User: What chemical problem does this site on the NlpC/P60 family protein from Solirubrobacterales pose for a nanobody?

Target: MRTTNGVRAKRYKGTTVDGRTAYFARVPLAAPAQVQNAVIAANKIVGKPYKWGGGHARVEDSGYDCSGTVSYALIGAQLLDAPLSSYEFDDAWKTGEAGTGQWMTVYGNDSHAFAIIAGLRLDTSAAYDKGGLKGPQWRPNNRKDADDFVATHPAGL

Starting nanobody: QVQLQESGGGLVQAGGSLRLSCAASGSISSFESLDWDRQAPGKQRELVATISRSGSTLYADSVKGRFTISRDNAKNTVYLQMNSLKPEDTAVYYCNAMKDKNDDDLEPYWGQGTQVTVSS

Predicted structure:
């Protein structure tokens, strides 16, 4: 999925506080502030482990699940007030508009959620990444199963 | 490969100013971005300021209005002017440059860091 004006986030390898290698995303300077803030927020949790229920009972957590990861980025962008489940991204994200966005798209279904933010995939699933690790991570936009999800996007994004 | 060397760090009292410099061993005009990051003990490295090839800038909320990033392509140098310093600004400051690698990835080049310590 292509972002507007050819501007997109790109990722770089870095080291988390606990010494693990993770992919961080460079903040896209031409993107709207909410998109920039979503990237900044997600960068705080990349490289943390996958944790079932992570990011729901508490926004700042030791690990994150699929929808907790997407929620964390949206909360940091002030596009969401409290975490949602993957089901709720499917049909209950009341401020989201149907379909793909120019800058951000959230994909949800009854079992998983991920997001495309400025052309990069924020996802806890590594199934489409050769050699990738589970947990919150910036990844190429390479999922082949997006049609199994409901796409929504924040108004104007 | 391009090497980056920071200088200008040191000890300063709160309210004071410092100017950090980052000298590159090669041309900086072709890099997609040039950044200043900082890392306090026990914390993740965080973006402080960035400047794009076109001159667009972005600052962390905690430093807006106090810090200014700039570049001098002729001298292959990036600067961080740091005013109204606070003890919370105490950290190792790193210069880095990002070069395009592919559609999804950048290749980062990091400096070794310069210590800034702000006493109360």
């Amino acid at each position: 999925m292509r972002t507007t004006n050819g501007v997109r986030a790109k990722r770089y390898k870095g080291t988390t506080v606990d010494g693990r290698t993770a992919y961080f995303a460079r903040v896209p300077l031409a993107a709207p502030a909410q998109v920039q803030n979503a990237v900044i927020a997600a960068n705080k949790i990349v490289g943390k482990p996958y944790k079932w229920g992570g990011g729901h009972a508490r926004v700042e957590d030791s690990g994150y699940d699929c929808s907790g990861t997407v929620s964390y980025a949206l909360i940091g962008a002030q596009l969401l007030d409290a975490p949602l489940s993957s089901y709720e991204f499917d049909d209950a994200w009341k401020t989201g508009e149907a379909g793909t966005g120019q800058w951000m798209t959230v994909y949800g279904n009854d079992s998983h959620a991920f997001a495309i933010i400025a052309g990069l995939r924020l996802d806890t699933s590594a199934a489409y990444d050769k050699g990738g690790l589970k947990g919150p991570q910036w990844r190429p936009n390479n999922r082949k199963d997006a049609d199994d999800f409901v796409a929504t996007h924040p108004a104007g994004l | 490969q391009v090497q980056l060397q920071e200088s200008g760090g040191g000890l300063v009292q709160a309210g004071g100013s410092l100017r950090l410099s980052c000298a590159a061993s090669g041309s900086i005009s072709s890099f997609e971005s040039l950044d200043w990051d900082r890392q306090a003990p026990g914390k993740q490295r965080e973006l402080v300021a960035t400047i794009s090839r076109s001159g667009s800038t972005l600052y962390a909320d905690s430093v807006k209005g106090r810090f200014t990033i700039s570049r001098d392509n002729a001298k292959n140098t990036v600067y961080l002017q740091m005013n109204s310093l606070k003890p919370e600004d105490t950290a190792v400051y790193y210069c880095n440059a990002m070069k395009d690698k592919n559609d999804d990835d950048l290749e980062p080049y990091w400096g070794q860091g310069t210590q800034v310590t702000v006493s109360s």

Advisor: The binder must accommodate clustered positive charges, which are costly to shield from water, while covering nearby nonpolar side chains. Initially, binder D35, D100, D104 and D105 pair with target R26, K10, R8 and R11, respectively. Numbering runs sequentially along each chain, not by an antibody scheme. All structures and binding effects here are computed, not measured.

User: How's binding affected by D105Y+L106D?

Advisor: Negatively, in the prediction. In CDR3, Y105 rests against target R11, K13 and Y23 but gives up the R11 salt bridge. D106 pairs with target K10 but loses leucine's contact with R26, and the binder shifts. Either mutation could be responsible.

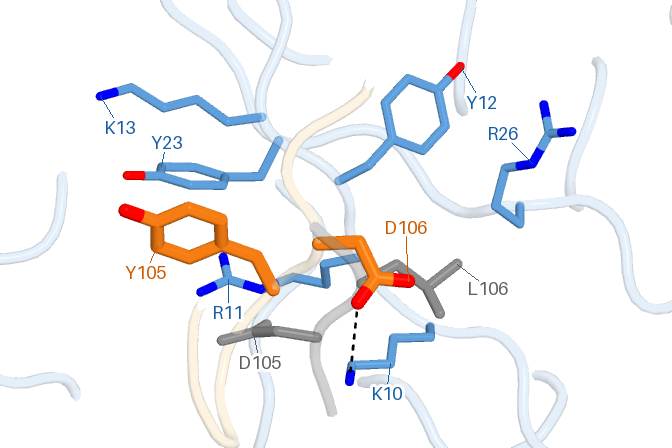
D105Y+L106D near target K10, R11, K13, Y23 and R26, with old side chains gray, new ones orange and target residues blue. Dashes in these pictures mark polar contacts in a single prediction; only those that persist from model to model count as bonds in the text.

User: Say we engineer in S33T+I51L. Gain, loss, or no real change?

Advisor: No real change is predicted. In CDR1, T33 still touches target R26 without serine's hydrogen bond, suggesting that bond is dispensable. CDR2 position 51 makes no lasting contact either way. The starting design remains the current lead.

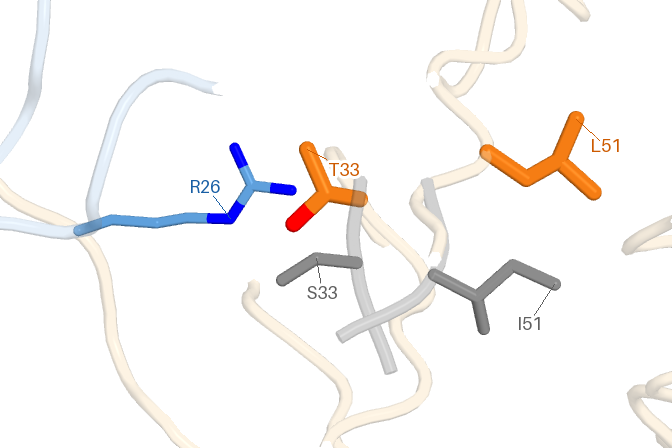
S33T+I51L with target R26.

User: Would D105G disrupt binding?

Advisor: Yes, severe disruption is predicted. The acid that pairs with target R11 is gone, and glycine may also loosen the loop. No reliable bound arrangement emerges, so both explanations are inferences.

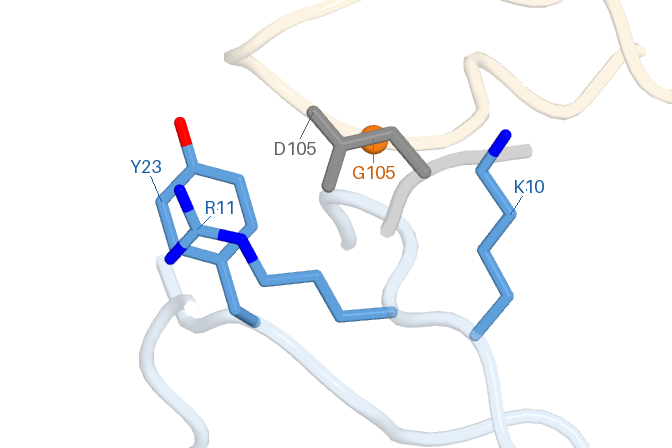
D105G with target K10, R11 and Y23.

User: How does binding shift, if at all, with D103G?

Advisor: Predicted binding shifts upward, making this mutant the current lead. The CDR3 backbone bond to target R8 survives without the side chain. The binder resettles, bringing its L47 against target R26 and L29 and its L58 against A30, while some other contacts lapse. Glycine may let the loop turn more comfortably.

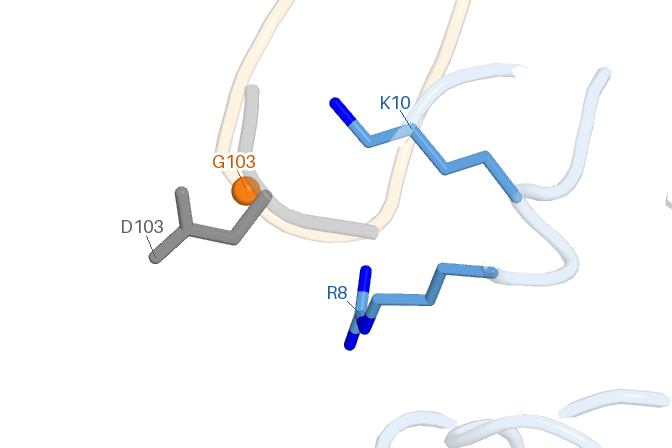
D103G with target R8 and K10.

User: How's binding affected by D35N+D104L?

Advisor: It isn't, really, as modelled, so the current lead stays. The salt bridges to target R26 and R8 disappear, though N35 still touches R26 and L104 keeps the backbone bond to target R11. New contacts from binder E32 and Q44 may compensate.

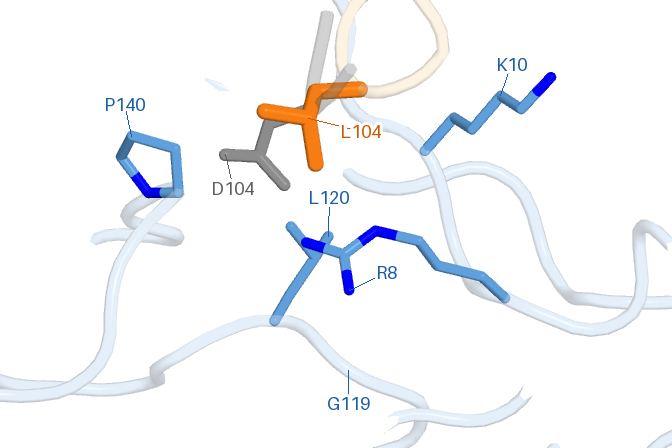
D104L with target R8, K10, L120 and P140.

User: Say we introduce E32D+S33G. Gain, loss, or neither?

Advisor: A predicted loss. In CDR1, D32 only grazes target K10 and R26, while G33 drops the hydrogen bond to R26. The binder moves, and its L47 leaves target R26 and L29. Since the T33 mutant loses the same bond harmlessly, that movement may matter more.

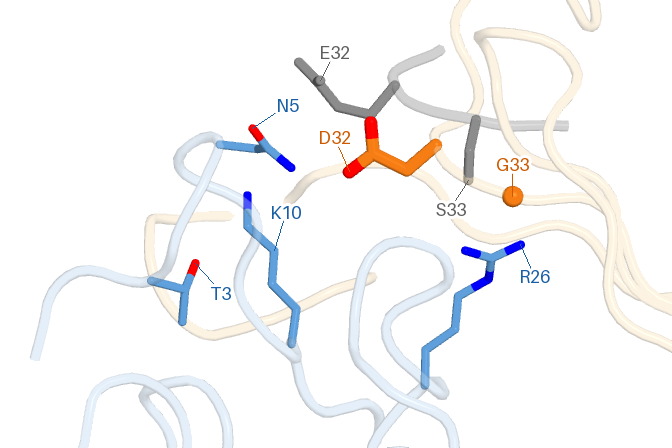
E32D+S33G with target T3, N5, K10 and R26.

User: Would S56V+D104E disrupt binding?

Advisor: Yes, predicted binding falls sharply. V56 gives CDR2 a contact with target L29, but the binder shifts, and E104 loses aspartate's hold on target R8, R11, L120 and P140. The tolerated L104 mutant keeps the R11 backbone bond, so backbone placement may outweigh charge here, although V56 could share the blame.

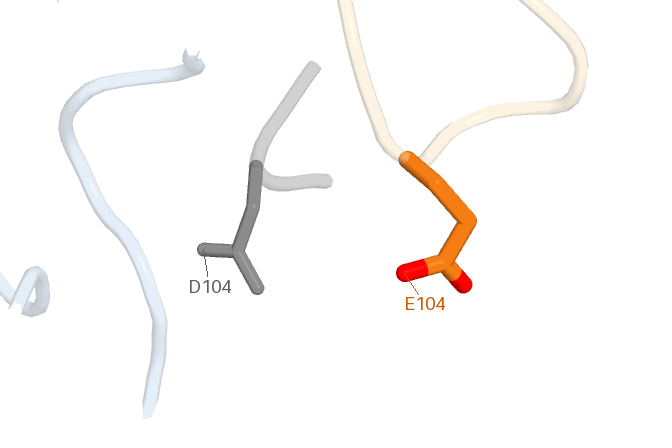
D104E, with the old binder laid onto the new pose and no target residue near enough to draw.

User: Can you tell me how binding shifts with S56K+L106G?

Advisor: It shifts far downward in the prediction. K56 reaches target L29, and G106 retains the backbone bond to target R11, but leucine's packing against K10 and R26 vanishes and the binder moves. Those long basic side chains have hydrocarbon stems that leucine probably covers well, though neither mutation is tested alone.

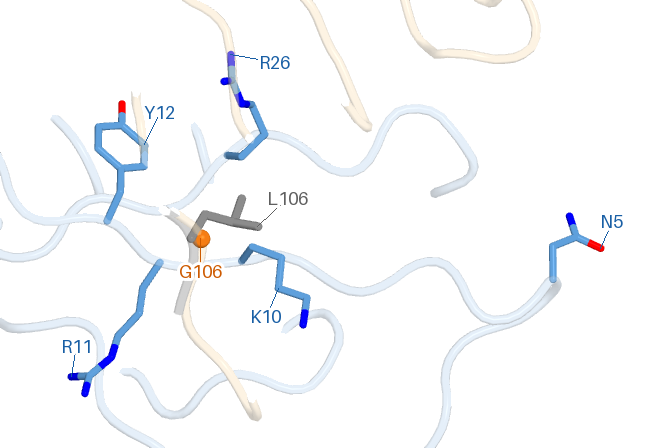
L106G with target K10, R11, Y12 and R26.

User: How's binding affected by I28L+E32K?

Advisor: Positively, by prediction, and both mutations join the current lead. Neither new CDR1 residue touches the target consistently, and the old E32 only brushes target T3. Binder M98 regains contact with target Y12, but the contacts don't really explain the gain.

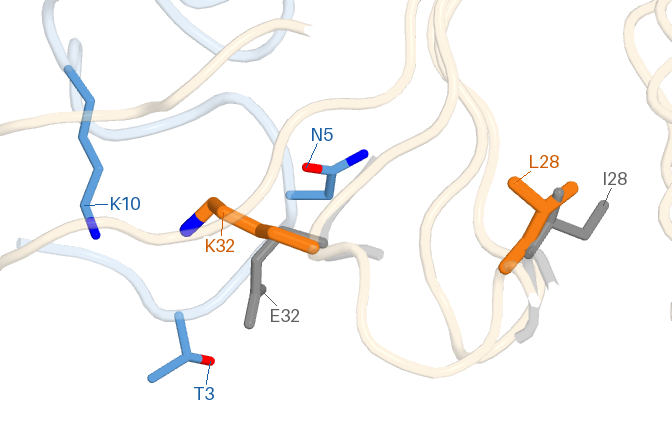
I28L+E32K with target T3, N5 and K10.

User: Say we make L58P+D105S. Gain, loss, or no real change?

Advisor: A large predicted loss. In CDR2, P58 keeps target L29 but loses A30, and proline may distort the backbone. S105 cannot form the salt bridge to target R11. The effects aren't separable, but this is another setback accompanying the removal of D105.

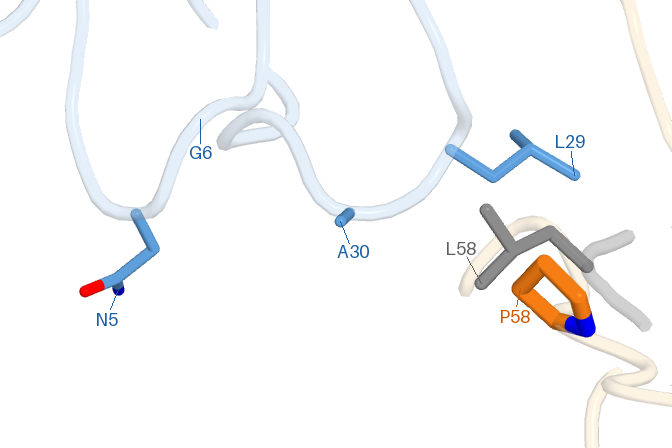
L58P with target N5, G6, L29 and A30.

User: Would N102S+P108G disrupt binding?

Advisor: No, it enhances predicted binding, and this mutant becomes the current lead. Position 102 skims target K10 before and after, while G108 gives up proline's contact with target Y12. Elsewhere, target R26 trades hydrogen bonds from binder S33 and T50 for a salt bridge with D37 and a hydrogen bond with N96. Binder D104 also bonds to the backbone of target N141. A more pliable CDR3 may permit this, but neither mutation can be credited alone.

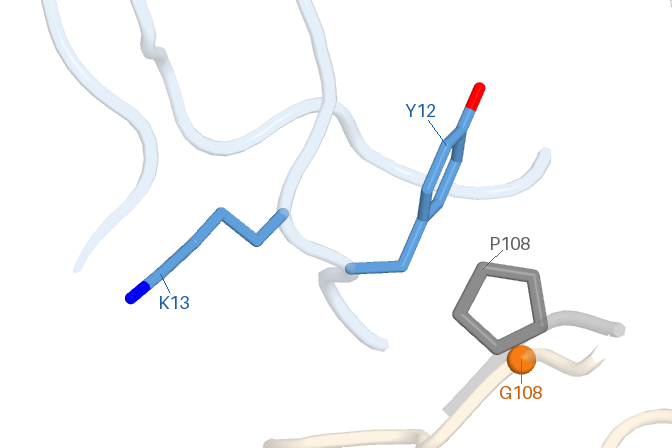
P108G with target Y12 and K13.

User: How does binding shift, if at all, with K32Q+L106D?

Advisor: Steeply downward, as computed. Q32 removes a positive charge now lying near target K10, and D106 forms salt bridges with target K10 and R26. However, the binder repositions, and its D35, D37 and L47 all lose R26. An acid in place of leucine may displace that arginine's existing partners.

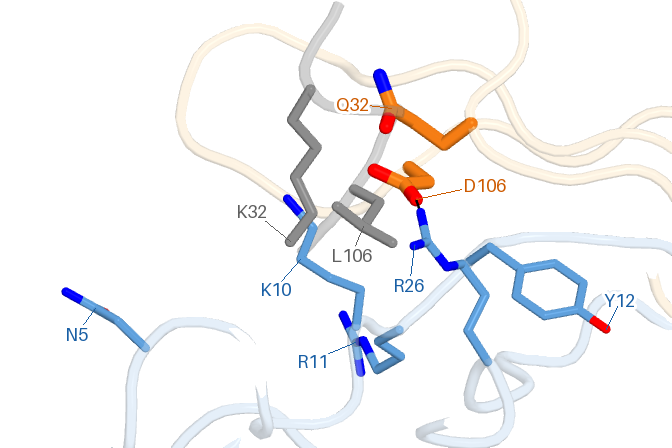
K32Q+L106D with target K10, R11, Y12 and R26.

User: How's binding affected by D100T?

Advisor: Very negatively, according to the prediction. Neutral threonine cannot replace this CDR3 salt bridge to target K10. The pair is probably an anchor, though the mutant can't be placed reliably enough to read its contacts.

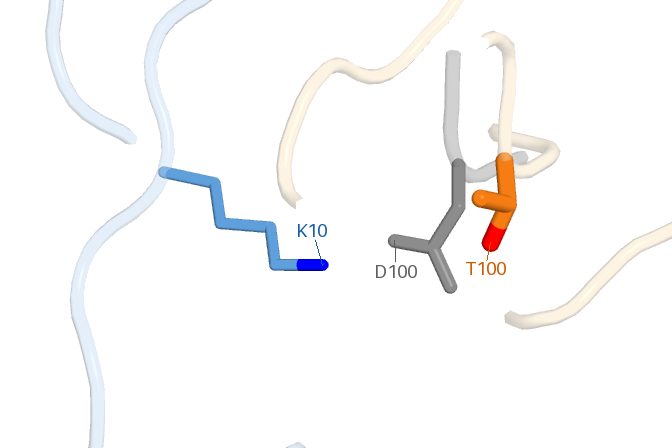
D100T with target K10, the mutant laid onto the earlier design's pose.

User: Say we put in K32E+G103D. Gain, loss, or neither?

Advisor: A heavy loss is predicted. Both restore starting residues. E32 only brushes target R26, D103 loses glycine's backbone bond, now made with target K10, and binder D35 and D37 let go of R26. This fits the earlier benefit of D103G alone, though position 32 may contribute.

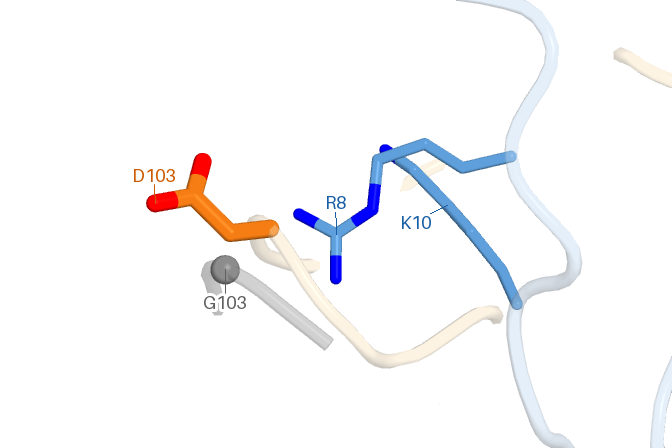
G103D with target R8 and K10.

User: Would M98E disrupt binding?

Advisor: Yes, modelled binding is badly disrupted. In the current lead, this CDR3 methionine lies against target R26. Glutamate instead pairs with target R8 and K10 as the binder shifts and its N96 loses R26. The new salt bridges seem to come at the expense of a better overall fit.

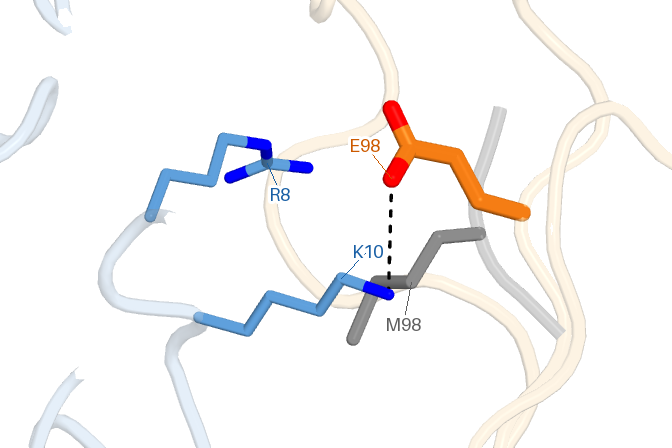
M98E with target R8 and K10, the old binder laid onto the new pose.

User: Which design comes out best overall?

Advisor: The one carrying I28L+E32K+N102S+D103G+P108G. It is predicted to bind far better than the start, with a confidently modelled interface.

Final sequence: QVQLQESGGGLVQAGGSLRLSCAASGSLSSFKSLDWDRQAPGKQRELVATISRSGSTLYADSVKGRFTISRDNAKNTVYLQMNSLKPEDTAVYYCNAMKDKSGDDLEGYWGQGTQVTVSS

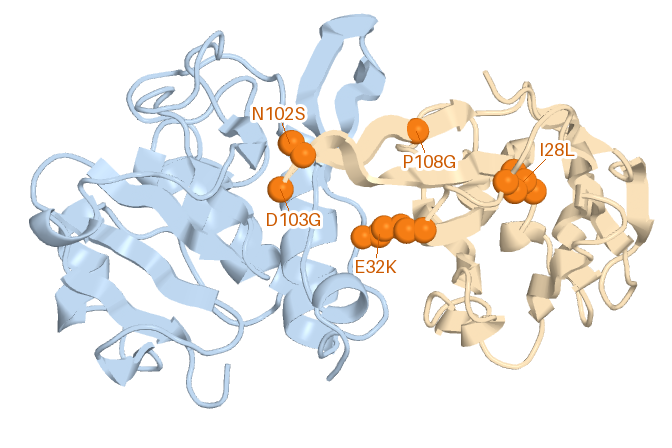
The final complex, with the target pale blue, the binder pale orange and side chains that differ from the start as orange spheres.

User: So what does this target want from a binder?

Advisor: The predictions favor precisely placed acids: binder D100 against target K10, D105 against R11, and D35 and D37 around R26, helped by N96. Binder D104 and L106 bond backbone to backbone with target R11. The charges at 35 and 104 appear more negotiable than those at 100 and 105.

They also favor nonpolar cover, with binder M98 and L106 along the target's basic side chains, L47 and L58 around target L29, and W110 on target Y12. Glycine suits binder position 103, and G108 does well alongside S102.

They argue against removing D100 or D105 or putting an acid at 98. Less certainly, because the mutations come in pairs, they disfavor aspartate or glycine at 106, glutamate at 104 and proline at 58. Even on this positive surface, an extra salt bridge is not expected to help if it unsettles the contacts around target R26.